# Supplementary Note: Side-Chain Chemistry at a Mixed Greasy and Acidic Site on a Bacterial Nucleotidyl Transferase Domain

## The surface presented by the target

The target was a polymerase nucleotidyl transferase domain-containing protein from Bacteria. The chosen site posed two chemical problems side by side. One part was greasy, formed by target residues Leu55, Phe56, Phe58, Leu59 and Ala60. Around it lay acidic groups, Glu62, Glu63 and Asp74, with the basic residues Lys72 and Lys82 not far away. A binder therefore had to bury hydrophobic surface while answering charge at its rim.

The starting binder was a helical miniprotein of 90 residues, which faced the site mainly with helices 2 and 3. Each candidate below carried one or two mutations and was compared with the baseline, the best design at that point. All structures and binding effects described here are computed estimates, not measurements, and would need to be confirmed by experiment.

Target sequence: MSVSQIKTKIKKQELFLKSEFRVKKIGVFGSYSRNEQKKRSDIDILVEFSEEPGLFKFLALEEFLSQILNAKVDLVMKSALKPHIGKMILKEVNYI

Starting binder sequence: MSEEEFERLLEEFASLIFSGNYSEAIEVLEEIVNRLAERKDLTEEKKELFRKIYRRTKRFLEEAEKGVNEREKEEFVREIRELIEEIARQ

Computed backbone of the complex, before any changes:
């Protein structure tokens, strides 16, 4: 699955993500963003919320994304990024 | 959260499961999990343990729609307690 296909699938869910999960910004980073993914690579997703969820809601979003992408998603909040590593991630992220 | 308050919440969670008050039990479990996850960064090991709690809870609720017996409730409570205690040890 390409980064473009991932973005399209998530984009189709934009209103649901905003209303149900309060997603403000969402993007792809990591191996998929660098076109270095293997067939079973996790999909790294960066997310910002307008209202940060509790842990169960966050994990529900991660599972929902895994279901629509038919792949394991590793969901990361921008607010949880450490400064140095965060700069690297923000440089490569493909926002949807 | 003190260790005493933590244990009290787990006992309340168990009591609610055994009395069939699943919605209330989930609210208590969410409080426990949120307090355990209060730190700003989580290790991947802790994240995976939280995912296990989430998936197991979701499975239990699906089973409960069809009806669960006392043994199934006991098993769920024990499994959740073990996962939460493992998180707390880290």
């Amino acid at each position: 699955m390409s980064v473009s296909q991932i973005k399209t699938k998530i984009k189709k869910q934009e209103l649901f993500l905003k209303s149900e999960f309060r997603v403000k910004k969402i993007g792809v980073f990591g191996s998929y963003s660098r076109n270095e993914q293997k067939k079973r690579s996790d999909i790294d997703i960066l997310v910002e919320f307008s209202e940060e969820p509790g842990l169960f809601k966050f994990l529900a979003l991660e599972e929902f994304l895994s279901q629509i992408l038919n792949a394991k998603v590793d969901l990361v909040m921008k607010s949880a990024l450490k400064p140095h590593i965060g700069k690297m991630i923000l440089k490569e992220v493909n926002y949807i | 959260m003190s260790e005493e308050e933590f244990e009290r919440l787990l006992e309340e969670f168990a009591s609610l499961i055994f009395s069939g008050n699943y919605s209330e039990a989930i609210e208590v479990l969410e409080e426990i999990v949120n307090r355990l996850a209060e730190r700003k960064d989580l290790t991947e090991e802790k994240k995976e343990l939280f995912r296990k709690i989430y998936r197991r809870t979701k499975r239990f609720l699906e089973e409960a729609e069809k009806g669960v017996n006392e043994r199934e409730k006991e098993e769920f409570v024990r499994e959740i307690r073990e996962l939460i205690e493992e998180i707390a040890r880290q």

## Helices 2 and 3 against Leu55 and the acidic rim

Asn34 to Gln — predicted call: far worse. Binder Asn34, on helix 2, had hydrogen-bonded through its side chain to the backbone of target Leu55. Gln keeps the amide but carries it on a longer chain. The model gave no trustworthy placement for this variant, so the contacts could not show why the change was so costly. The baseline stayed as it was.

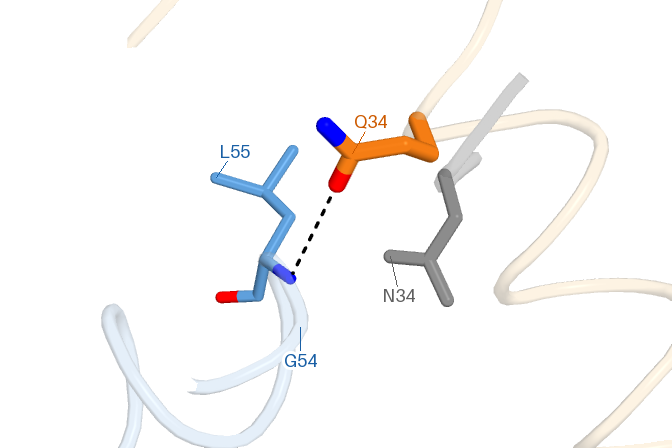
Binder Asn34 to Gln near target Gly54 and Leu55, with the old side chain in gray, the new one in orange and target residues in blue. Throughout, dashed lines are the polar contacts of just the one model drawn; the text follows the consensus of the predictions, so the two can differ.

Variant Phe50 to Leu was annotated, by prediction, as affinity-lowering. Binder Phe50, on helix 3, had rested against target Leu55, and Leu50 still did. Nearby, binder Glu30 exchanged its contact with Phe56 for contacts with Gly54 and the backbone of Leu55 and Phe56. A plausible reason for the loss is that Leu, lacking the aromatic ring, covered less of the greasy surface. The mutation was not carried forward.

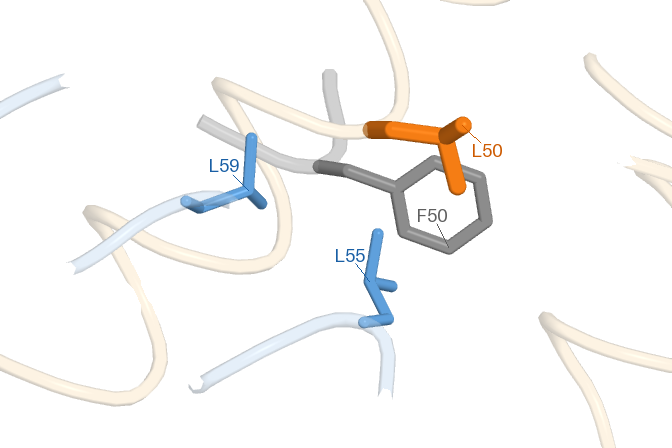
Binder Phe50 to Leu beside target Leu55 and Leu59.

As a result of Lys58 to Gly, predicted affinity toward the target was lost, to a plain degree. Lys58, on helix 3, had formed a salt bridge with target Glu63, and Gly has no side chain with which to replace it. Binder Arg55 took up a salt bridge with Glu63 instead, but Tyr54 lost its hydrogen bond to that residue and Arg51 its salt bridge with Asp74. The likely cause was the missing positive charge, only partly covered by Arg55. The baseline was kept.

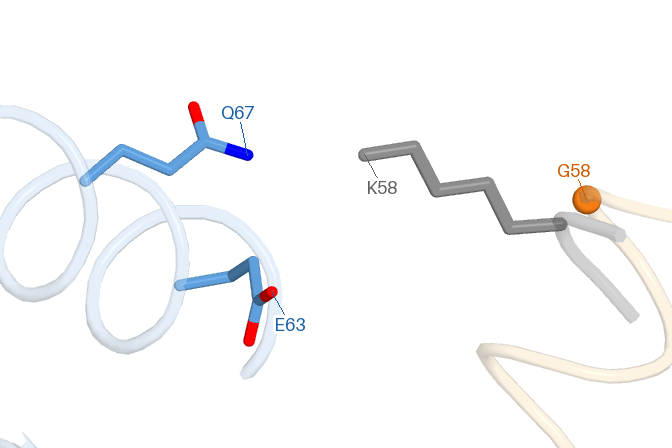
Binder Lys58 to Gly near target Glu63 and Gln67.

Arg51 to Glu — predicted call: far worse. Arg51, on helix 3, had bridged two acidic target residues, Glu62 and Asp74. Glu reverses the charge, and the model could no longer place the binder reliably. Repulsion between the new acid and the two already on the target is the probable explanation. The baseline was again unchanged.

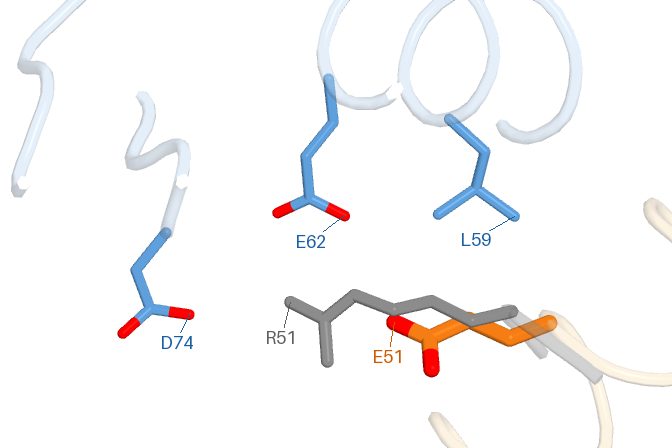
Binder Arg51 to Glu near target Leu59, Glu62 and Asp74.

## The loop, the edge of helix 2 and the outer helix

Variant Leu42 to Met was annotated, by prediction, as affinity-enhancing. Residue 42 lies in the loop between helices 2 and 3 and had no steady contact with the target either before or after the change. Both side chains are hydrophobic and similar in size, and the contacts do not explain the gain. Met42 was carried forward into a new baseline.

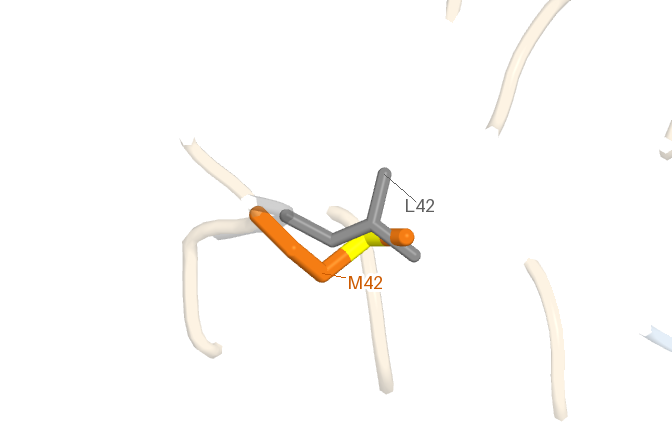
Binder Leu42 to Met, with no target residue close enough to be drawn.

As a result of Val33 to Leu with Asn34 to Glu, predicted affinity toward the target was neither gained nor lost to any clear extent. On helix 2, Leu33 still covered target Leu55 and Phe56, as Val33 had, and Glu34 kept the hydrogen bond to the backbone of Leu55. Glu is about as long as Gln, so length alone cannot account for the earlier failure of Gln34. Binder Thr57 gained a contact with Phe56, while Lys47 lost its hydrogen bond to the backbone of Leu75. The two mutations were not separated, and the baseline remained in place.

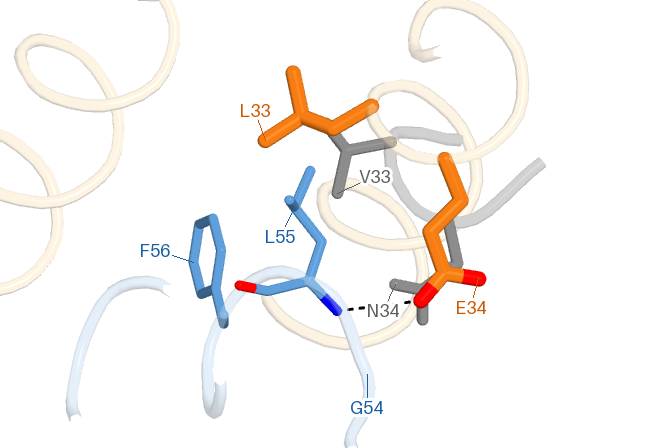
Binder Val33 to Leu and Asn34 to Glu near target Gly54, Leu55 and Phe56.

Glu70 to Arg — predicted call: no real difference. Residue 70 sits on helix 4 and had no steady target contact with either side chain. Even a full reversal of charge left the prediction about where it was, presumably because the position is too remote from the site to matter much. The baseline was retained.

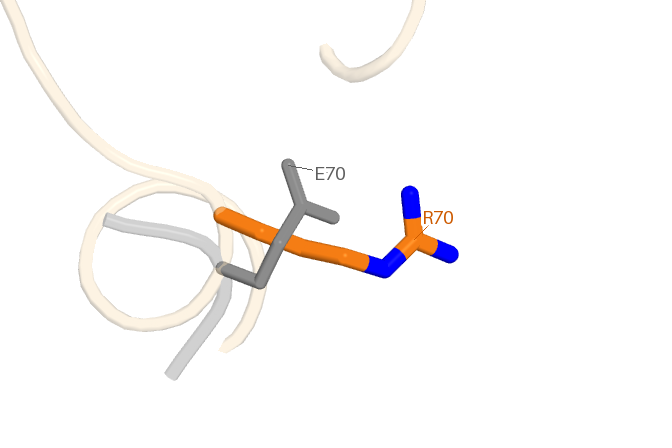
Binder Glu70 to Arg, with no target residue close enough to be drawn.

Variant Lys47 to Ile was annotated, by prediction, as affinity-lowering. Lys47, on helix 3, had paired with target Asp74 and hydrogen-bonded to the backbone of Leu75. Ile47 made neither contact, nor any other steady one. An uncharged, nonpolar side chain cannot answer the acid, which probably accounts for the loss. Lys47 was kept in the baseline.

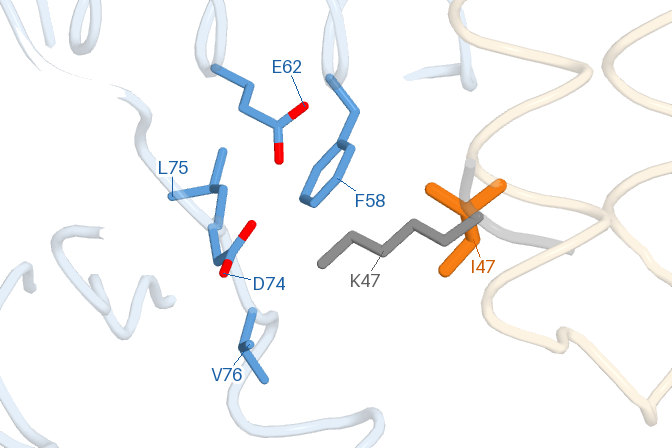
Binder Lys47 to Ile near target Phe58, Glu62, Asp74, Leu75 and Val76.

## Helix 2 and the Phe56 patch

As a result of Asn34 to Asp with Ala88 to Ser, predicted affinity toward the target was gained. Asp34 is close to Asn in size and kept the hydrogen bond to the backbone of Leu55. Residue 88, on helix 4, had no steady target contact before or after. Binder Thr57 now also touched Phe56. Because the mutations came together, the gain cannot be assigned to either one. Both entered the new baseline.

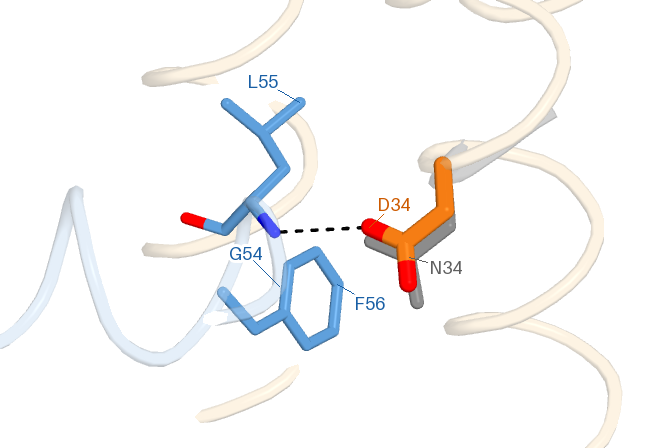
Binder Asn34 to Asp near target Gly54, Leu55 and Phe56.

Val33 to Trp with Tyr54 to Phe — predicted call: far worse. Val33 had covered target Leu55 and Phe56. Tyr54, on helix 3, had lain against Phe56, Leu59 and Ala60 while hydrogen-bonding to Glu63. With both changed, no reliable placement emerged. Trp is much bulkier than Val, and Phe lacks the Tyr hydroxyl; either could have contributed, and this pair could not tell them apart. The baseline did not change.

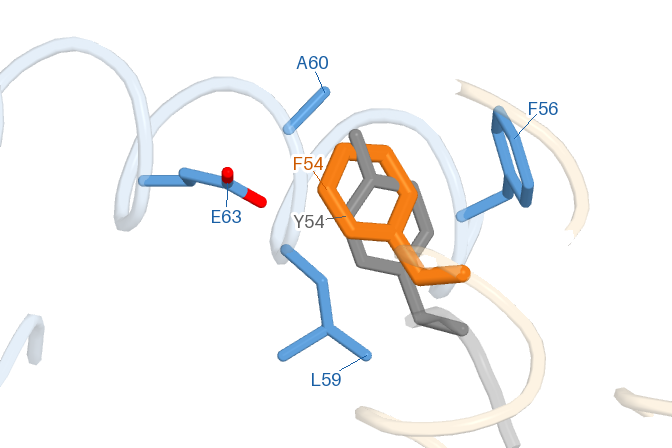
Binder Tyr54 to Phe near target Phe56, Leu59, Ala60 and Glu63.

Variant Leu29 to Phe with Tyr54 to Leu was annotated, by prediction, as strongly affinity-lowering. Leu29, on helix 2, had contacted target Phe56, the residue that Tyr54 also covered from helix 3. Again the model did not settle on a dependable complex. Leu54 gives up both the ring and the hydroxyl of Tyr, a likely handicap, but the share due to Phe29 is unknown. Neither mutation was adopted.

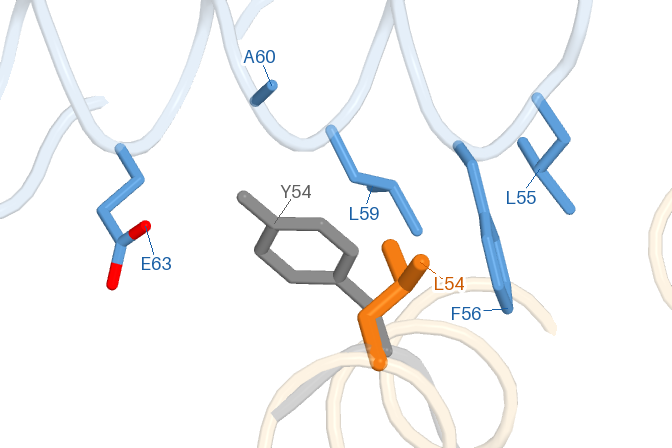
Binder Tyr54 to Leu, laid onto the earlier design's pose, near target Leu55, Phe56, Leu59, Ala60 and Glu63.

As a result of Asp34 to Tyr with Lys58 to Arg, predicted affinity toward the target was lost by a wide margin. Asp34 had held the backbone of Leu55, and Lys58 had paired with Glu63. Arg58 preserves the positive charge, whereas Tyr34 replaces a small acid with a large aromatic group, so the change at 34 looks the more disruptive. That remains a guess, since the complex could not be placed with confidence. The baseline stood.

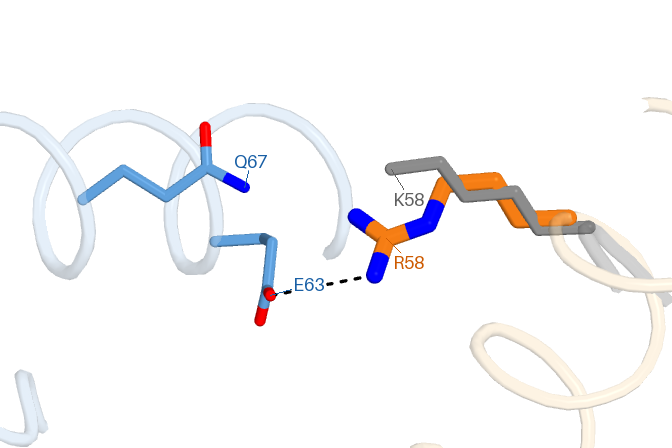
Binder Lys58 to Arg near target Glu63 and Gln67.

## Tyr54 and its neighbors on helix 3

Tyr54 to Phe — predicted call: far worse. Here the mutation was tested alone. Phe54 still lay against target Phe56, Leu59 and Ala60, and touched Glu63, but the hydrogen bond to Glu63 was gone. Binder Lys47 also lost its salt bridge with Glu62. Since the ring was preserved, the missing hydroxyl is the probable cause. Tyr54 stayed in the baseline.

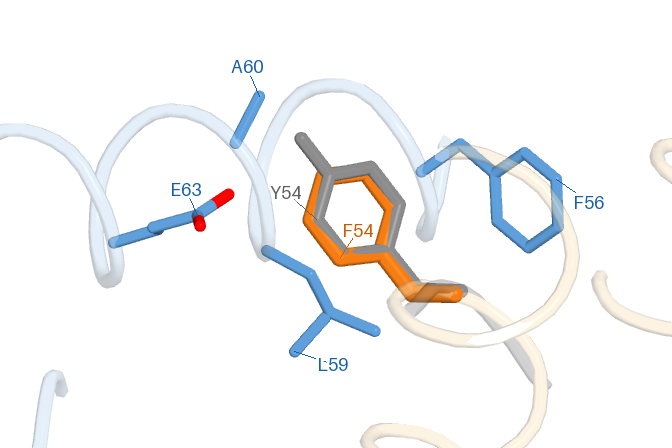
Binder Tyr54 to Phe, as a single mutation, near target Phe56, Leu59, Ala60 and Glu63.

Variant Tyr54 to Phe with Thr57 to Asp was annotated, by prediction, as strongly affinity-lowering. Thr57, one helical turn along from Tyr54, had touched target Phe56. The pair yielded no dependable placement. Phe54 alone had already been enough for a result of this size, so the effect of putting a charged Asp near Phe56 could not be read separately. The baseline was left intact.

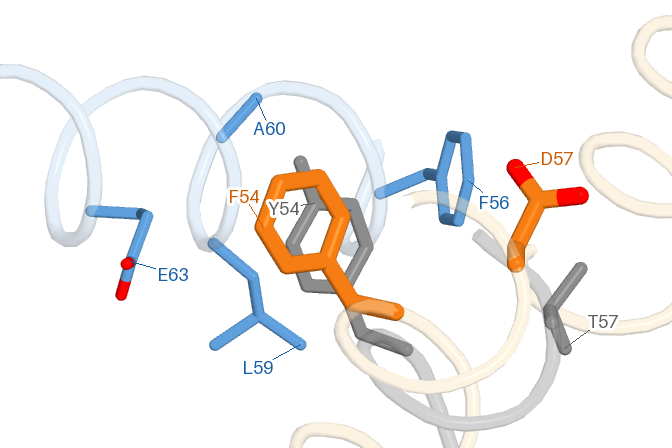
Binder Tyr54 to Phe and Thr57 to Asp near target Phe56, Leu59, Ala60 and Glu63.

## From the start of helix 3 to its charged face

As a result of Ala25 to Gly with Glu44 to Pro, predicted affinity toward the target was gained. Residue 25, on helix 2, made no steady target contact in either form. Glu44, near the start of helix 3, had sat close to target Asp74, acid facing acid; Pro44 removed that charge and made no steady contact of its own. Binder Arg39 gained a contact with Leu55. Relief of repulsion may have helped, but the two mutations were not tested apart. Both were carried into the new baseline.

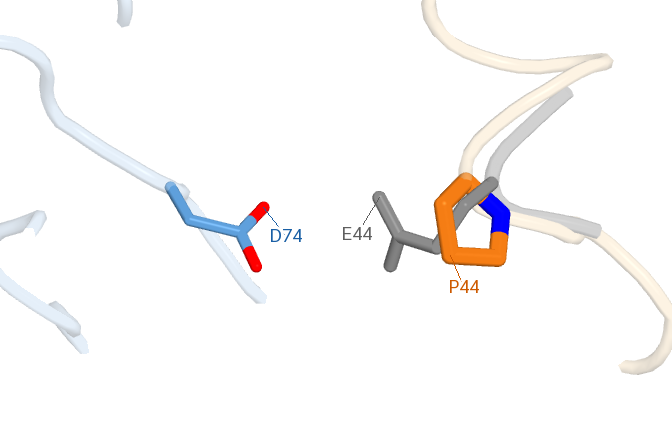
Binder Glu44 to Pro near target Asp74.

Leu29 to Ala with Lys58 to Glu — predicted call: worse. Ala29 was too small to keep the contact with target Phe56, and Glu58 lost the salt bridge with Glu63. As with Gly58, Arg55 paired with Glu63 while Tyr54 lost its hydrogen bond there. Lost greasy contact and a misplaced negative charge are both plausible causes, in unknown proportion. The baseline was maintained.

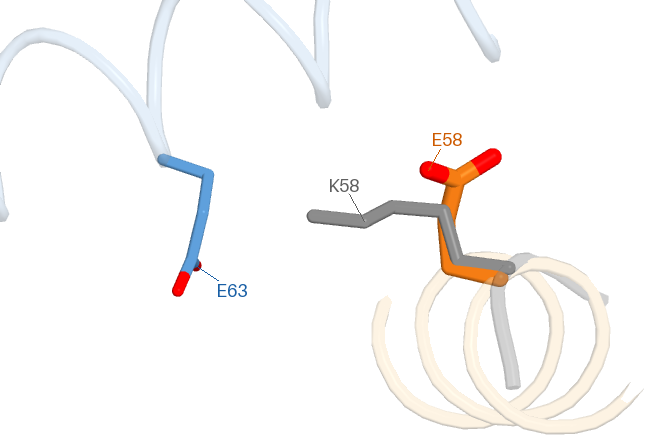
Binder Lys58 to Glu near target Glu63.

Variant Lys40 to Ile with Lys47 to Asp was annotated, by prediction, as strongly affinity-lowering. Loop residue Lys40 had touched target Ala80, and Lys47 had bridged Glu62 and Asp74 and held the backbone of Leu75. Both sets of contacts vanished. Arg39 also let go of Pro53, Leu55 and Met77, although Arg51 gained a contact with Leu59. An acid at 47 facing two target acids is a likely contributor, but the share of Ile40 is unresolved. Neither mutation was kept.

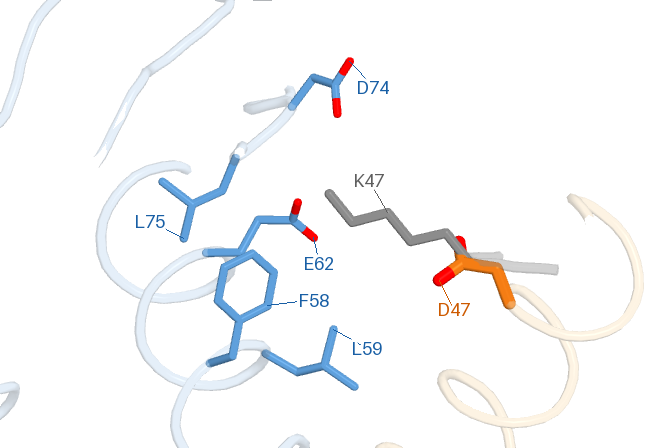
Binder Lys47 to Asp near target Phe58, Leu59, Glu62, Asp74 and Leu75.

As a result of Arg51 to Glu with Tyr54 to Asn, predicted affinity toward the target was lost by a wide margin. Arg51 had bridged Glu62 and Asp74, despite lying near the like-charged Lys72, and Tyr54 had covered the Phe56 patch and bonded to Glu63. No trustworthy complex was recovered. Glu51 had already failed alone, so the added cost of the small, polar Asn54 cannot be judged. The baseline was unchanged.

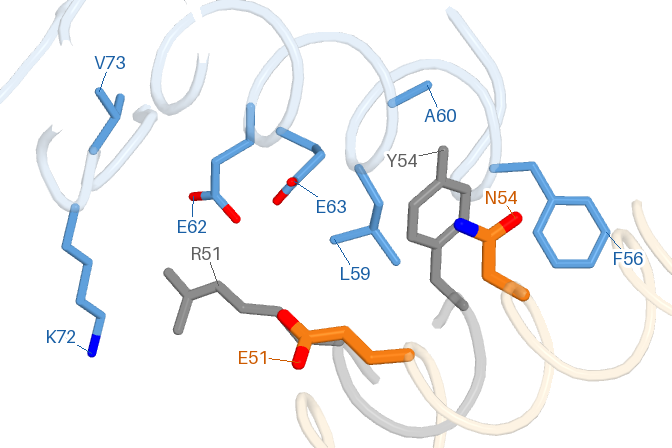
Binder Arg51 to Glu and Tyr54 to Asn near target Phe56, Leu59, Ala60, Glu62, Glu63, Lys72 and Val73.

## The assembled complex

The best design overall was the baseline set by Ala25 to Gly with Glu44 to Pro. It also carried Met42, Asp34 and Ser88, and was predicted to bind far better than the starting binder.

Best binder sequence: MSEEEFERLLEEFASLIFSGNYSEGIEVLEEIVDRLAERKDMTPEKKELFRKIYRRTKRFLEEAEKGVNEREKEEFVREIRELIEEISRQ

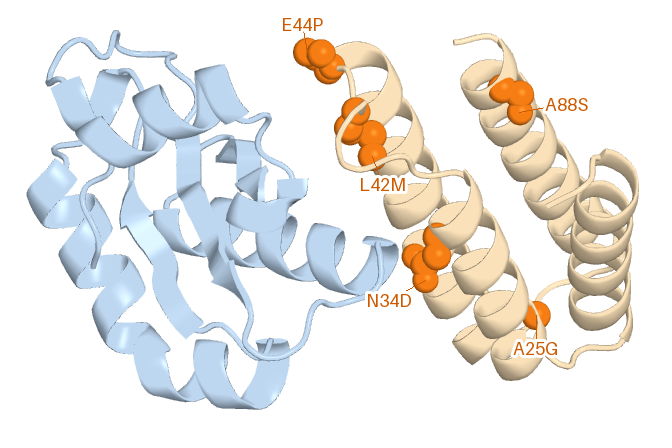
The whole complex, with the target in pale blue, the binder in pale orange and the side chains that differ from the start as orange spheres.

## What this target wants from a binder

The predictions favored a greasy center with a positively charged rim. Tyr54 was the most clearly defined position: it needed an aromatic ring for target Phe56, Leu59 and Ala60 together with a hydroxyl for Glu63, and removing the hydroxyl alone was very costly. Around it, Phe50 was preferred to Leu against Leu55. Leu29 and Val33 supplied further hydrophobic cover; Leu33 seemed tolerable, while Ala29, Phe29 and Trp33 appeared only in losing pairs and remain less certain.

Positive charge was favored at 47, 51 and 58, facing Glu62, Glu63 and Asp74. Neutral replacements at 47 and 58 were predicted to weaken binding, and Glu at 51 did so severely. Acids at 47 and 58 also fared badly, though only in company. By the same logic, Pro44 may have helped by removing an acid near Asp74.

Position 34 favored a polar side chain able to hold the backbone of Leu55. Asn and Asp both did so, and Glu did too in its pair, but Gln was predicted to be far worse for reasons the contacts leave open. Positions away from the site, such as 42 and 70, offered no contact-based rule. The pattern to avoid is an acid facing the acidic rim, or the loss of Tyr54's hydroxyl.